The starting design is an antibody Fv modelled against an Asp23/Gls24 family envelope stress response protein from Coprothermobacter, possibly a single domain of it. The structures and effects described here come from prediction rather than measurement, and real binding may differ.

Target sequence: MKIRIKAKAIAQYLSKVIKSCYGITSVPKSSLKDYASGLVGLYAYDEGVLVRIKDNVVYATVHVVVDPLSPIAAIVKNLRESLDYAFKKLLIKDYEVDVKIHVAKERA

Starting design: VH: QVQLQQSGPGLVKPSGTLSLTCAVSGASVDSVYWWSWVRQSPGRGLEWIGGIFLLEVINYSPSLKSRVTMSVDQPKNQFSLHLTSVTAADTAVYYCARDNFGIDYWGQGTLVTVSS VL: DIQLTQSPSSLSVSVGDRVTITCRASQAIGNELAWYQQKPGKAPKLLLYAASTLESGVPSRFSGSGSGTDFTLTISSLQPEDFATYYCQHDGDYDFFGGGTKVEIK

This is the structural model for those sequences.
């Protein structure tokens, strides 16, 4: 069955999902914005999310910022579970998610 | 058998608030669609106002976003439009709509006249 | 903002004629274009989406083509019920409509 949801709507929805996940402090704006600007027409994007639909498969790249003192492995597991549930809500069966973790750095 | 039934007043005073509600049957407002509003006037043609996707994502037309709000009443399976500070330029037929790749279902239309 | 320019604004035709309506976008929009038919006093009706995909229940005499900036709606043999106004719409992040093309009986 062909995907009948716009890539931009998927990106907007996933952006809301990742921002609400436990342990996610922010999403990187400048690097994702620059990347998306160079790939306009290939990807739909919203804050922290890039989406492309190819051959009826959704490819999502997700960028999040986490606190270095947090349980990062647990945060990533919960994030992936939340994204799997989000794709279920979207009625999308064939998808691949690439998660890019950015650790906030503090100087002493 | 998706049906969109509009309700709301057809006459609004200048500077007042235009309020319309769309009752949805045959589908759920939390389904994978945009629930949208569009208006049509002789001078401005068809104009998209905004839409709500999966109860979470809201997009408003840039030209109207300072005066428009939209909401969903999930228990009643309805969504609503509010447009504030109206003038005669807001006189139009207002449609609610279900949108995905194009608008496949439209409400019956409501003529809203802005007049003293 | 994306502007859609439809041409012609109106045309007079006879039943059986091949009708071609164009829609030009001010910048490239891929295939994010829909076509609608509207009769007086009624809501618009979706004909095509994704530039060329026919909506369910729409007669096969309607077809669409184009990508990027230049799009075409074609009615291969006009029927009496096809006298109406036709609109294109950019179906992107924000929806923009063309000004319409009125198809009238000659």
């Amino acid at each position: 069955m062909k995907i009948r949801i716009k890539a931009k709507a998927i990106a907007q929805y996933l952006s809301k999902v990742i921002k609400s996940c436990y342990g996610i402090t922010s999403v990187p704006k400048s690097s994702l914005k620059d990347y998306a600007s160079g790939l306009v027409g290939l990807y739909a994007y919203d804050e922290g999310v890039l989406v492309r639909i190819k051959d009826n498969v959704v490819y999502a790249t997700v960028h999040v910022v986490v606190d270095p003192l947090s349980p990062i492995a647990a945060i990533v597991k919960n994030l992936r579970e939340s994204l799997d549930y989000a794709f279920k809500k979207l009625l999308i069966k064939d998808y691949e998610v690439d998660v890019k973790i950015h650790v906030a750095k503090e100087r002493a | 058998q998706v049906q969109l039934q509009q309700s709301g007043p057809g006459l609004v005073k200048p500077s007042g608030t235009l309020s319309l509600t769309c009752a949805v049957s045959g589908a759920s407002v939390d389904s994978v669609y945009w629930w949208s509003w569009v208006r049509q006037s002789p001078g401005r043609g068809l104009e998209w106002i905004g839409g709500i996707f999966l109860l979470e994502v809201i997009n408003y037309s840039p030209s109207l976003k300072s005066r428009v709000t939209m909401s969903v009443d999930q228990p009643k399976n309805q969504f609503s439009l509010h447009l504030t500070s109206v003038t005669a330029a807001d006189t139009a037929v207002y449609y609610c709509a279900r949108d995905n790749f194009g608008i496949d279902y439209w409400g019956q239309g409501t003529l809203v006249t802005v007049s003293s | 903002d994306i502007q859609l320019t439809q041409s012609p604004s109106s045309l007079s035709v006879s039943v059986g004629d091949r009708v071609t309506i164009t829609c030009r976008a001010s910048q490239a929009i891929g295939n994010e274009l829909a076509w609608y038919q509207q009769k007086p006093g009624k809501a618009p009706k979706l004909l095509l989406y994704a530039a060329s995909t026919l909506e369910s229940g729409v007669p096969s005499r309607f077809s669409g083509s184009g990508s990027g900036t230049d799009f075409t709606l074609t009615i291969s043999s006009l029927q009496p019920e096809d006298f109406a106004t036709y609109y294109c719409q950019h179906d992107g992040d924000y929806d923009f409509f063309g000004g319409g093309t009125k198809v009238e009986i000659k």

Numbering runs sequentially along each chain rather than following an antibody scheme. Binder residues carry the prefix VH or VL, and residues without one belong to the target.

The Fv covers a patch of helix and loop. VH Val32 in CDR-H1 lies against Ile5, Leu90 and Leu91, and VH Trp34 against Ala9. In CDR-H2, VH Phe53, VH Leu54, VH Glu56 and VH Val57 gather around Tyr13, while VH Asn59 hydrogen-bonds to Gln12. CDR-H3 meets the loop from Arg4 to Lys6 through VH Asn100 and VH Phe101. VL Tyr49, VL Asp91 and VL Asp93 reach Arg4, Lys6 and Lys8, respectively. Each mutation is made in the working design, the best so far, and compared with it.

The first design, VH Phe53Ser, is predicted to destabilize the complex severely. The phenylalanine ring touches Ile5, Ala9, Tyr13 and Leu90, a largely nonpolar cluster. With serine, the model finds no reliable placement for the Fv, presumably because a small polar side chain cannot cover that surface.

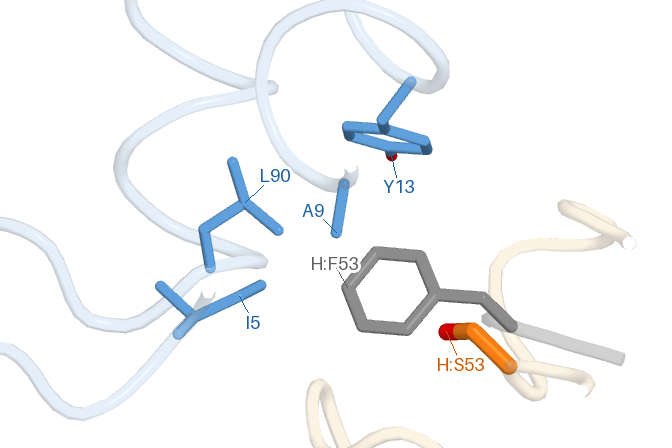
VH Phe53Ser beside Ile5, Ala9, Tyr13 and Leu90, with the old side chain gray, the new one orange and target residues blue. Throughout, dashed lines are the polar contacts of just the one model drawn; only those that persist from model to model count as bonds in the text.

VH Trp34Tyr is expected to reduce affinity. Tyrosine keeps the contact with Ala9 and adds a hydrogen bond to Gln12, while salt bridges appear from VL Glu55 to Arg4 and from VL Asp93 to Lys8. These gains leave the result unexplained, a reminder that extra contacts need not make a better interface.

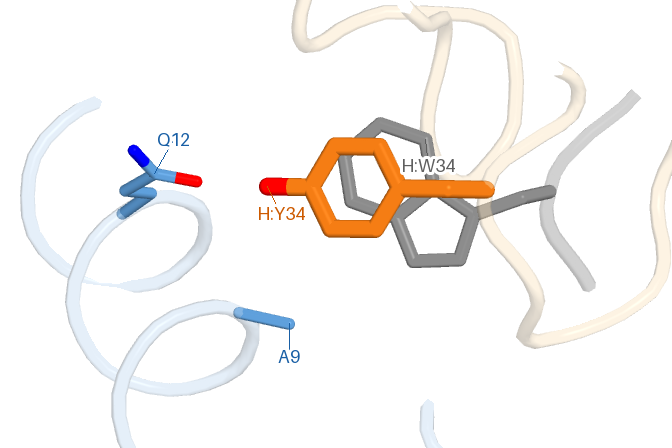
VH Trp34Tyr with the target's Ala9 and Gln12.

With VH Phe53Trp, the Fv is predicted to bind far more weakly. Tryptophan is aromatic too, yet the contacts with Ile5, Ala9, Tyr13 and Leu90 give way to an uncertain arrangement of the whole complex. Its double ring may be too large for the space that phenylalanine fills.

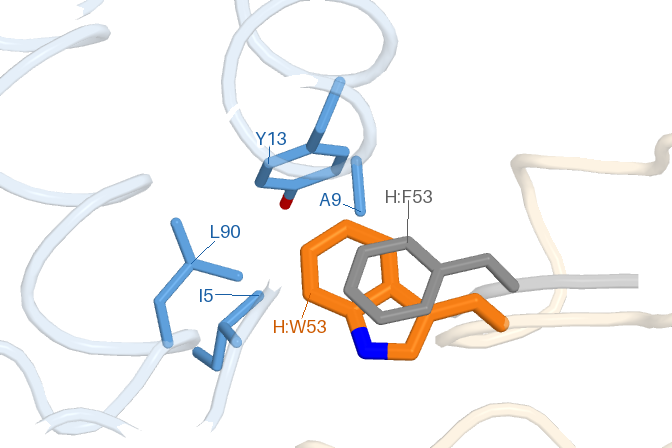
VH Phe53Trp near Ile5, Ala9, Tyr13 and Leu90.

VH Phe101Gly is predicted to stabilize the complex. Phenylalanine lies along Arg4, Ile5 and Lys6, whereas glycine only grazes Arg4. Around it, VH Asn100 gains a backbone hydrogen bond to Arg4, VL Tyr49 settles against the same residue, and VL Glu32 meets Lys6. VH Phe53 loses touch with Tyr13, and VH Glu56 loses a backbone hydrogen bond to Lys16. Removing the ring plausibly lets neighboring residues close in on the charged loop. This becomes the working design.

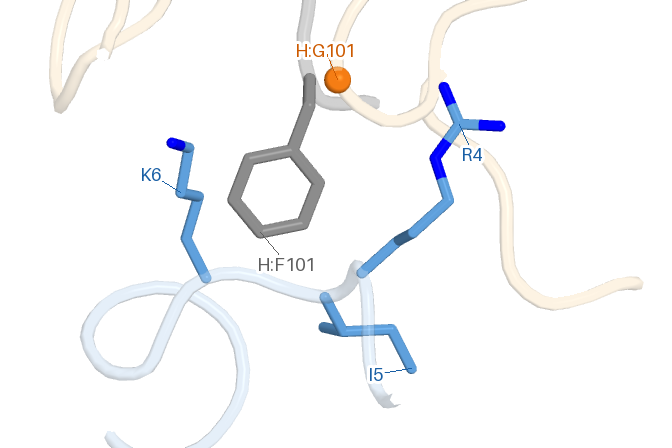
VH Phe101Gly alongside Arg4, Ile5 and Lys6.

Predicted affinity is essentially unchanged by VL Asp91Glu. The aspartate in CDR-L3 makes a backbone hydrogen bond to Lys6, and the longer glutamate forms a salt bridge with it. VL Gly92 and VL Asp95 also engage Lys6, while VL Glu32 loses its packing there. The lysine seems to trade partners at little net gain, and aspartate stays.

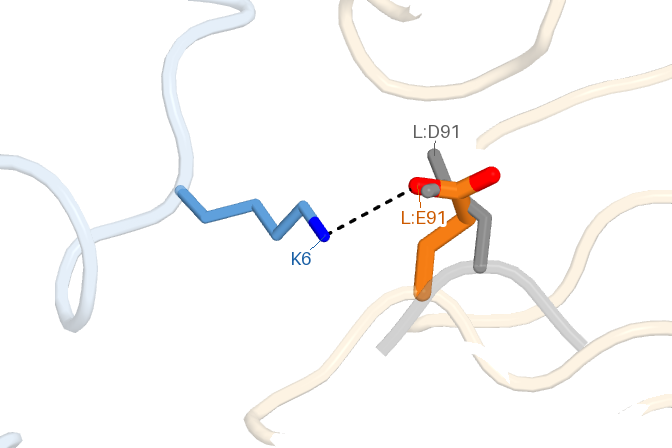
VL Asp91Glu with the target's Lys6.

VH Val32Tyr is expected to reduce affinity sharply. Valine nestles among Ile5, Leu90 and Leu91, but with tyrosine no dependable binding mode emerges. A compact branched side chain suits these aliphatic neighbors, and a long ring with a polar tip probably cannot fit among them.

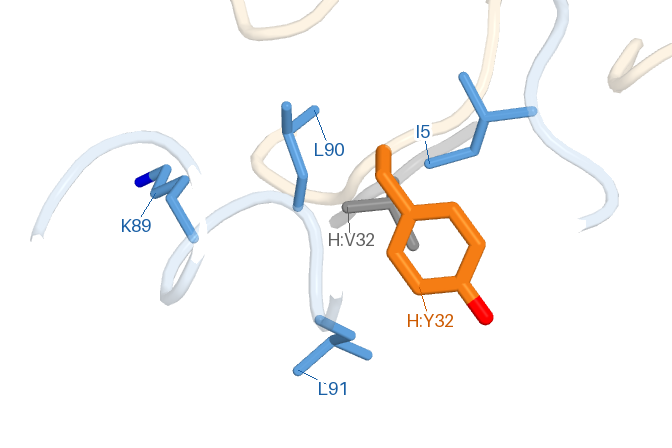
VH Val32Tyr near Ile5, Lys89, Leu90 and Leu91.

The design carrying VH Trp34Thr is predicted to bind about as tightly as the working design. Threonine gives up the contact with Ala9. Elsewhere, salt bridges form from VH Asp99 and VL Asp95 to Lys6 and from VL Glu55 to Arg4. VH Asp30 loses a bridge to Lys89, VH Leu54 leaves Leu90, and VL Glu32 no longer rests on Lys6. These shifts may cancel out. Tryptophan is retained but appears dispensable, so lost bulk is an unlikely explanation for the earlier tyrosine result.

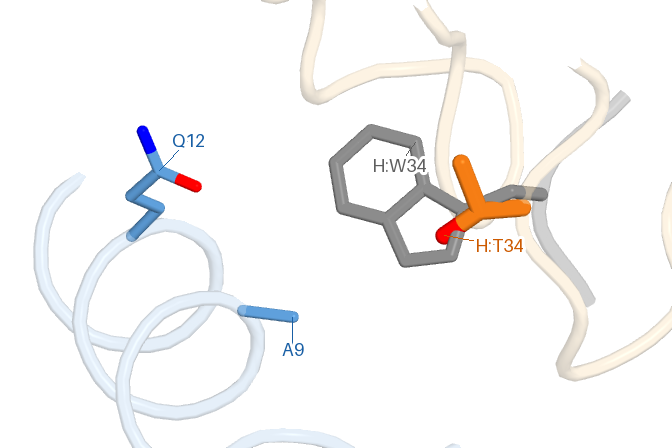
VH Trp34Thr with Ala9 and Gln12.

VH Asn100Asp is predicted to destabilize the complex. Aspartate preserves the backbone hydrogen bond to Arg4 and adds a salt bridge with it, so the contacts alone do not account for the loss. One possibility is that stripping water from the new charge costs more than the ion pair returns.

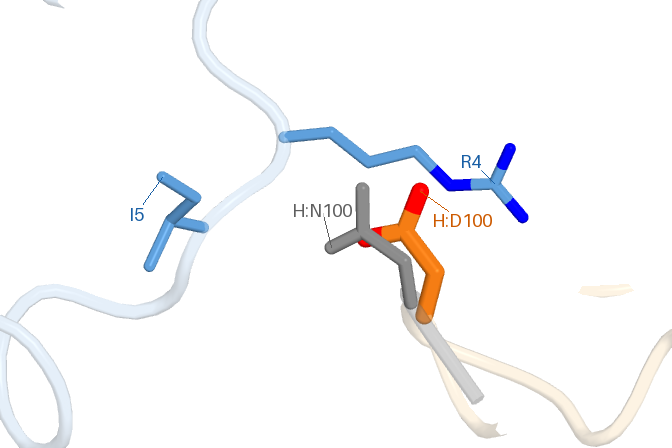
VH Asn100Asp beside Arg4 and Ile5.

No appreciable change in affinity is expected from VL Asp95Gln. Neither side chain makes a lasting contact with the target. Although the aspartate reaches Lys6 in some other designs, its charge seems to matter little here, and the mutation is not adopted.

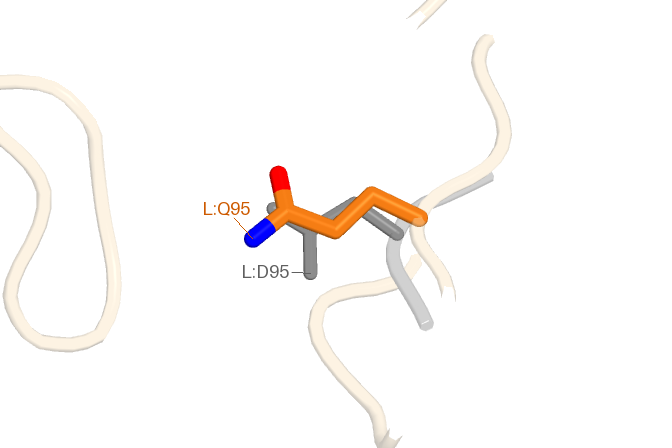
VL Asp95Gln, with no target residue close enough to be drawn.

VH Phe53Ile is predicted to bind much more weakly. In the working design, the ring rests on Ile5, Ala9 and Leu90, and with isoleucine the model cannot place the Fv with confidence. Nonpolar character alone is apparently not enough, as a branched chain lacks the reach and flat face of the ring.

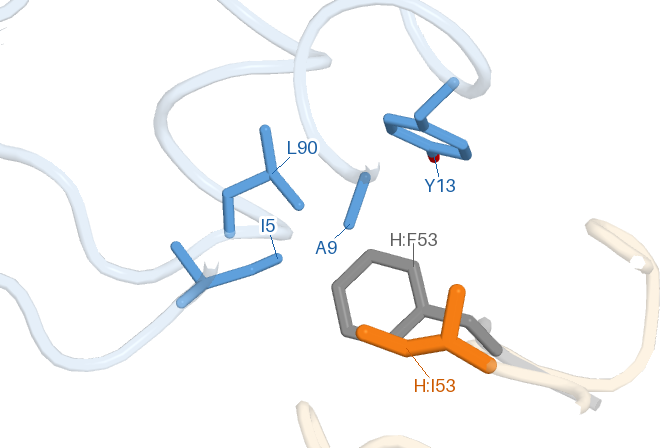
VH Phe53Ile near Ile5, Ala9, Tyr13 and Leu90.

VH Asn100Gln leaves the predicted stability of the complex about the same. Glutamine maintains the backbone hydrogen bond to Arg4 and also touches Ile5. Set beside the aspartate result, this suggests that the position tolerates extra length better than negative charge. Asparagine remains.

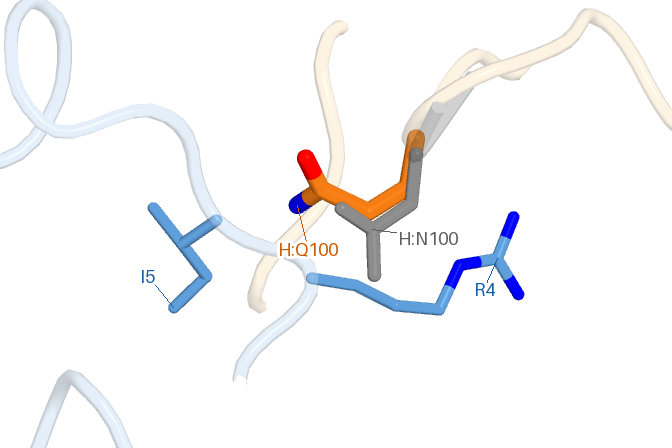
VH Asn100Gln beside Arg4 and Ile5.

Weaker binding is predicted for VL Glu32His. The glutamate in CDR-L1 lies against Lys6 and forms a salt bridge with it, whereas histidine holds no steady contact with the target. A mostly neutral ring is probably a poor substitute for a flexible acid beside this lysine.

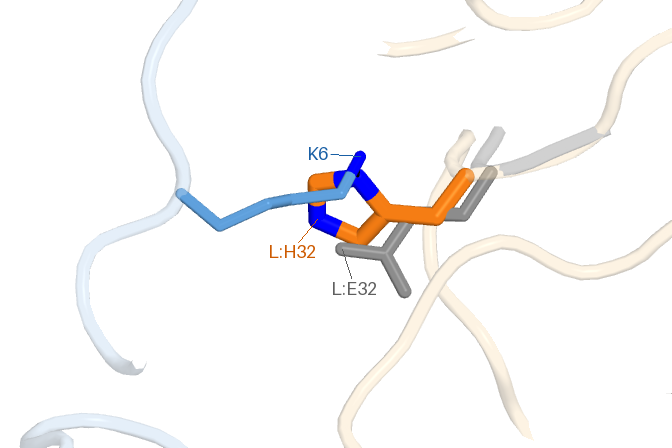
VL Glu32His with the target's Lys6.

VH Asp30Trp is predicted to destabilize the complex greatly. Aspartate pairs with the positive charge of Lys89, while tryptophan merely leans against that residue. The lost salt bridge may be only part of the cause, since it also disappears with VH Trp34Thr at no net cost. The added bulk may fit poorly as well.

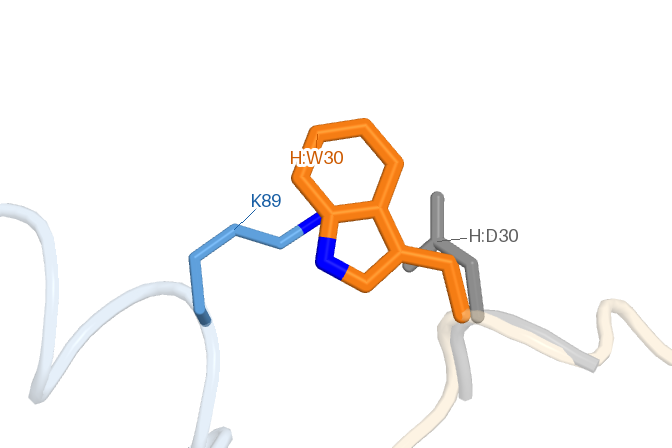
VH Asp30Trp with the target's Lys89.

VH Glu56Thr is expected to enhance affinity. Glutamate lies against Tyr13, whereas the shorter threonine only brushes Tyr13 and Lys16, and VH Phe53 regains its contact with Tyr13. Withdrawing a long charged side chain may allow the two aromatic rings to meet more comfortably. The mutation joins VH Phe101Gly in the working design.

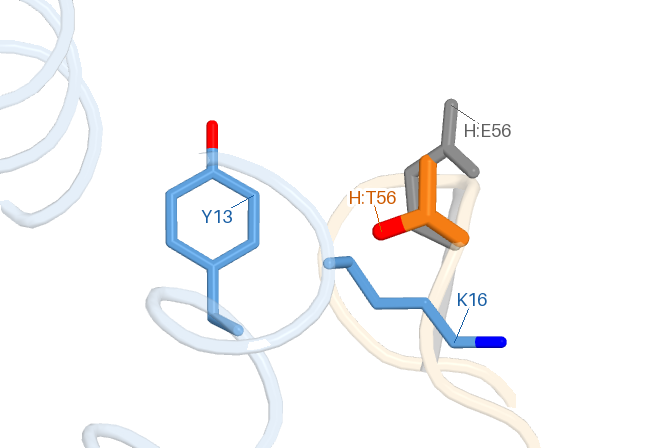
VH Glu56Thr near Tyr13 and Lys16.

With VL Asp91Asn, predicted binding is neither clearly tighter nor weaker. The amide keeps the backbone hydrogen bond and the packing with Lys6 but gives up the salt bridge that aspartate makes in the current working design. As glutamate is also tolerated, the position seems to accept various polar side chains, perhaps because VL Glu32 offers another negative charge nearby. Aspartate is kept.

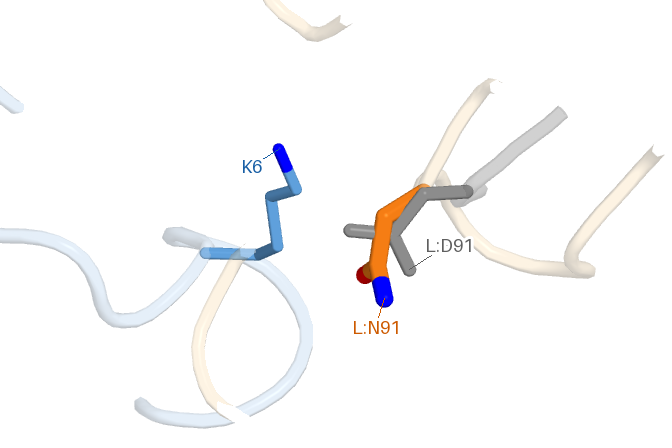
VL Asp91Asn with the target's Lys6.

VH Asn59Lys is expected to reduce affinity. Asparagine hydrogen-bonds to Gln12, and lysine finds no lasting partner on the target. The loss of a well-matched pair of amides is a likely cause, and positive charge may be unwelcome on a face already rich in lysine.

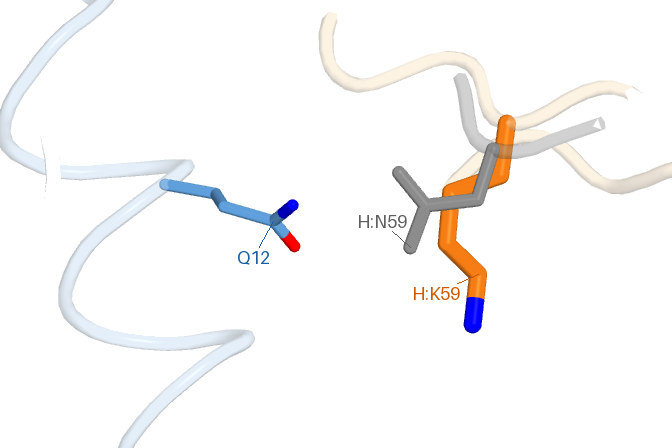
VH Asn59Lys with the target's Gln12.

A large drop in affinity is predicted for VH Phe53Tyr. Phenylalanine contacts Ile5, Ala9, Tyr13 and Leu90, and adding just a hydroxyl leaves the model without a trustworthy complex. The hydroxyl may lack room or a hydrogen-bonding partner. Together with serine, tryptophan and isoleucine, this points to a site that selects closely for size, shape and nonpolar character.

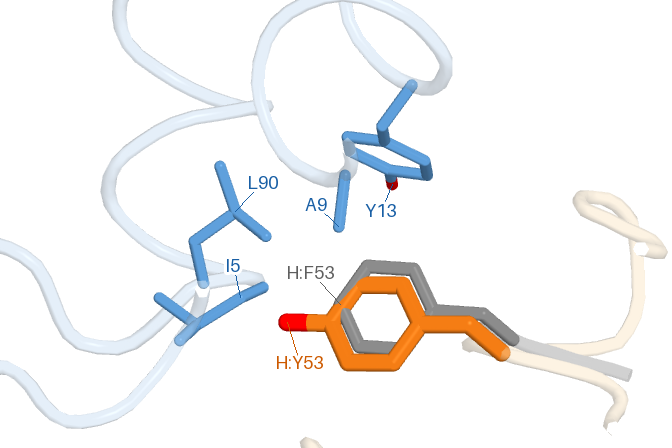
VH Phe53Tyr near Ile5, Ala9, Tyr13 and Leu90.

The best design overall carries VH Phe101Gly and VH Glu56Thr. It is predicted to bind more tightly than the starting design, and its interface is modelled with moderate confidence.

Final design: VH: QVQLQQSGPGLVKPSGTLSLTCAVSGASVDSVYWWSWVRQSPGRGLEWIGGIFLLTVINYSPSLKSRVTMSVDQPKNQFSLHLTSVTAADTAVYYCARDNGGIDYWGQGTLVTVSS VL: DIQLTQSPSSLSVSVGDRVTITCRASQAIGNELAWYQQKPGKAPKLLLYAASTLESGVPSRFSGSGSGTDFTLTISSLQPEDFATYYCQHDGDYDFFGGGTKVEIK

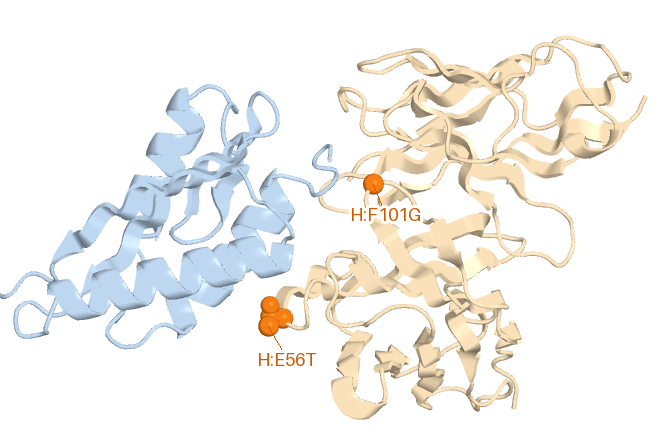
The whole final complex, with the target pale blue, the binder pale orange and the side chains that differ from the start as orange spheres.

For this target, the predictions favor a closely fitted nonpolar center with selected polar contacts around it. The surface formed by Ile5, Ala9, Tyr13, Leu90 and Leu91 calls for phenylalanine at VH 53 and a compact side chain such as valine at VH 32. VH Leu54 and VH Val57 extend that packing, though neither is tested by mutation. Around the center, the preferred partners are glutamate at VL 32 for Lys6, aspartate at VH 30 for Lys89, asparagine at VH 59 for Gln12, and a neutral amide at VH 100 for Arg4. Smaller residues, glycine at VH 101 and threonine at VH 56, are favored even though they touch the target less. VL 91 and VL 95 tolerate the polar substitutions tried, and VH 34 accepts threonine but fares worse with tyrosine.

The predictions argue against replacing VH Phe53, placing large rings at VH 30 or VH 32, removing the acid at VL 32, or introducing lysine at VH 59. They also discourage adding an acid at VH 100 simply because Arg4 is within reach.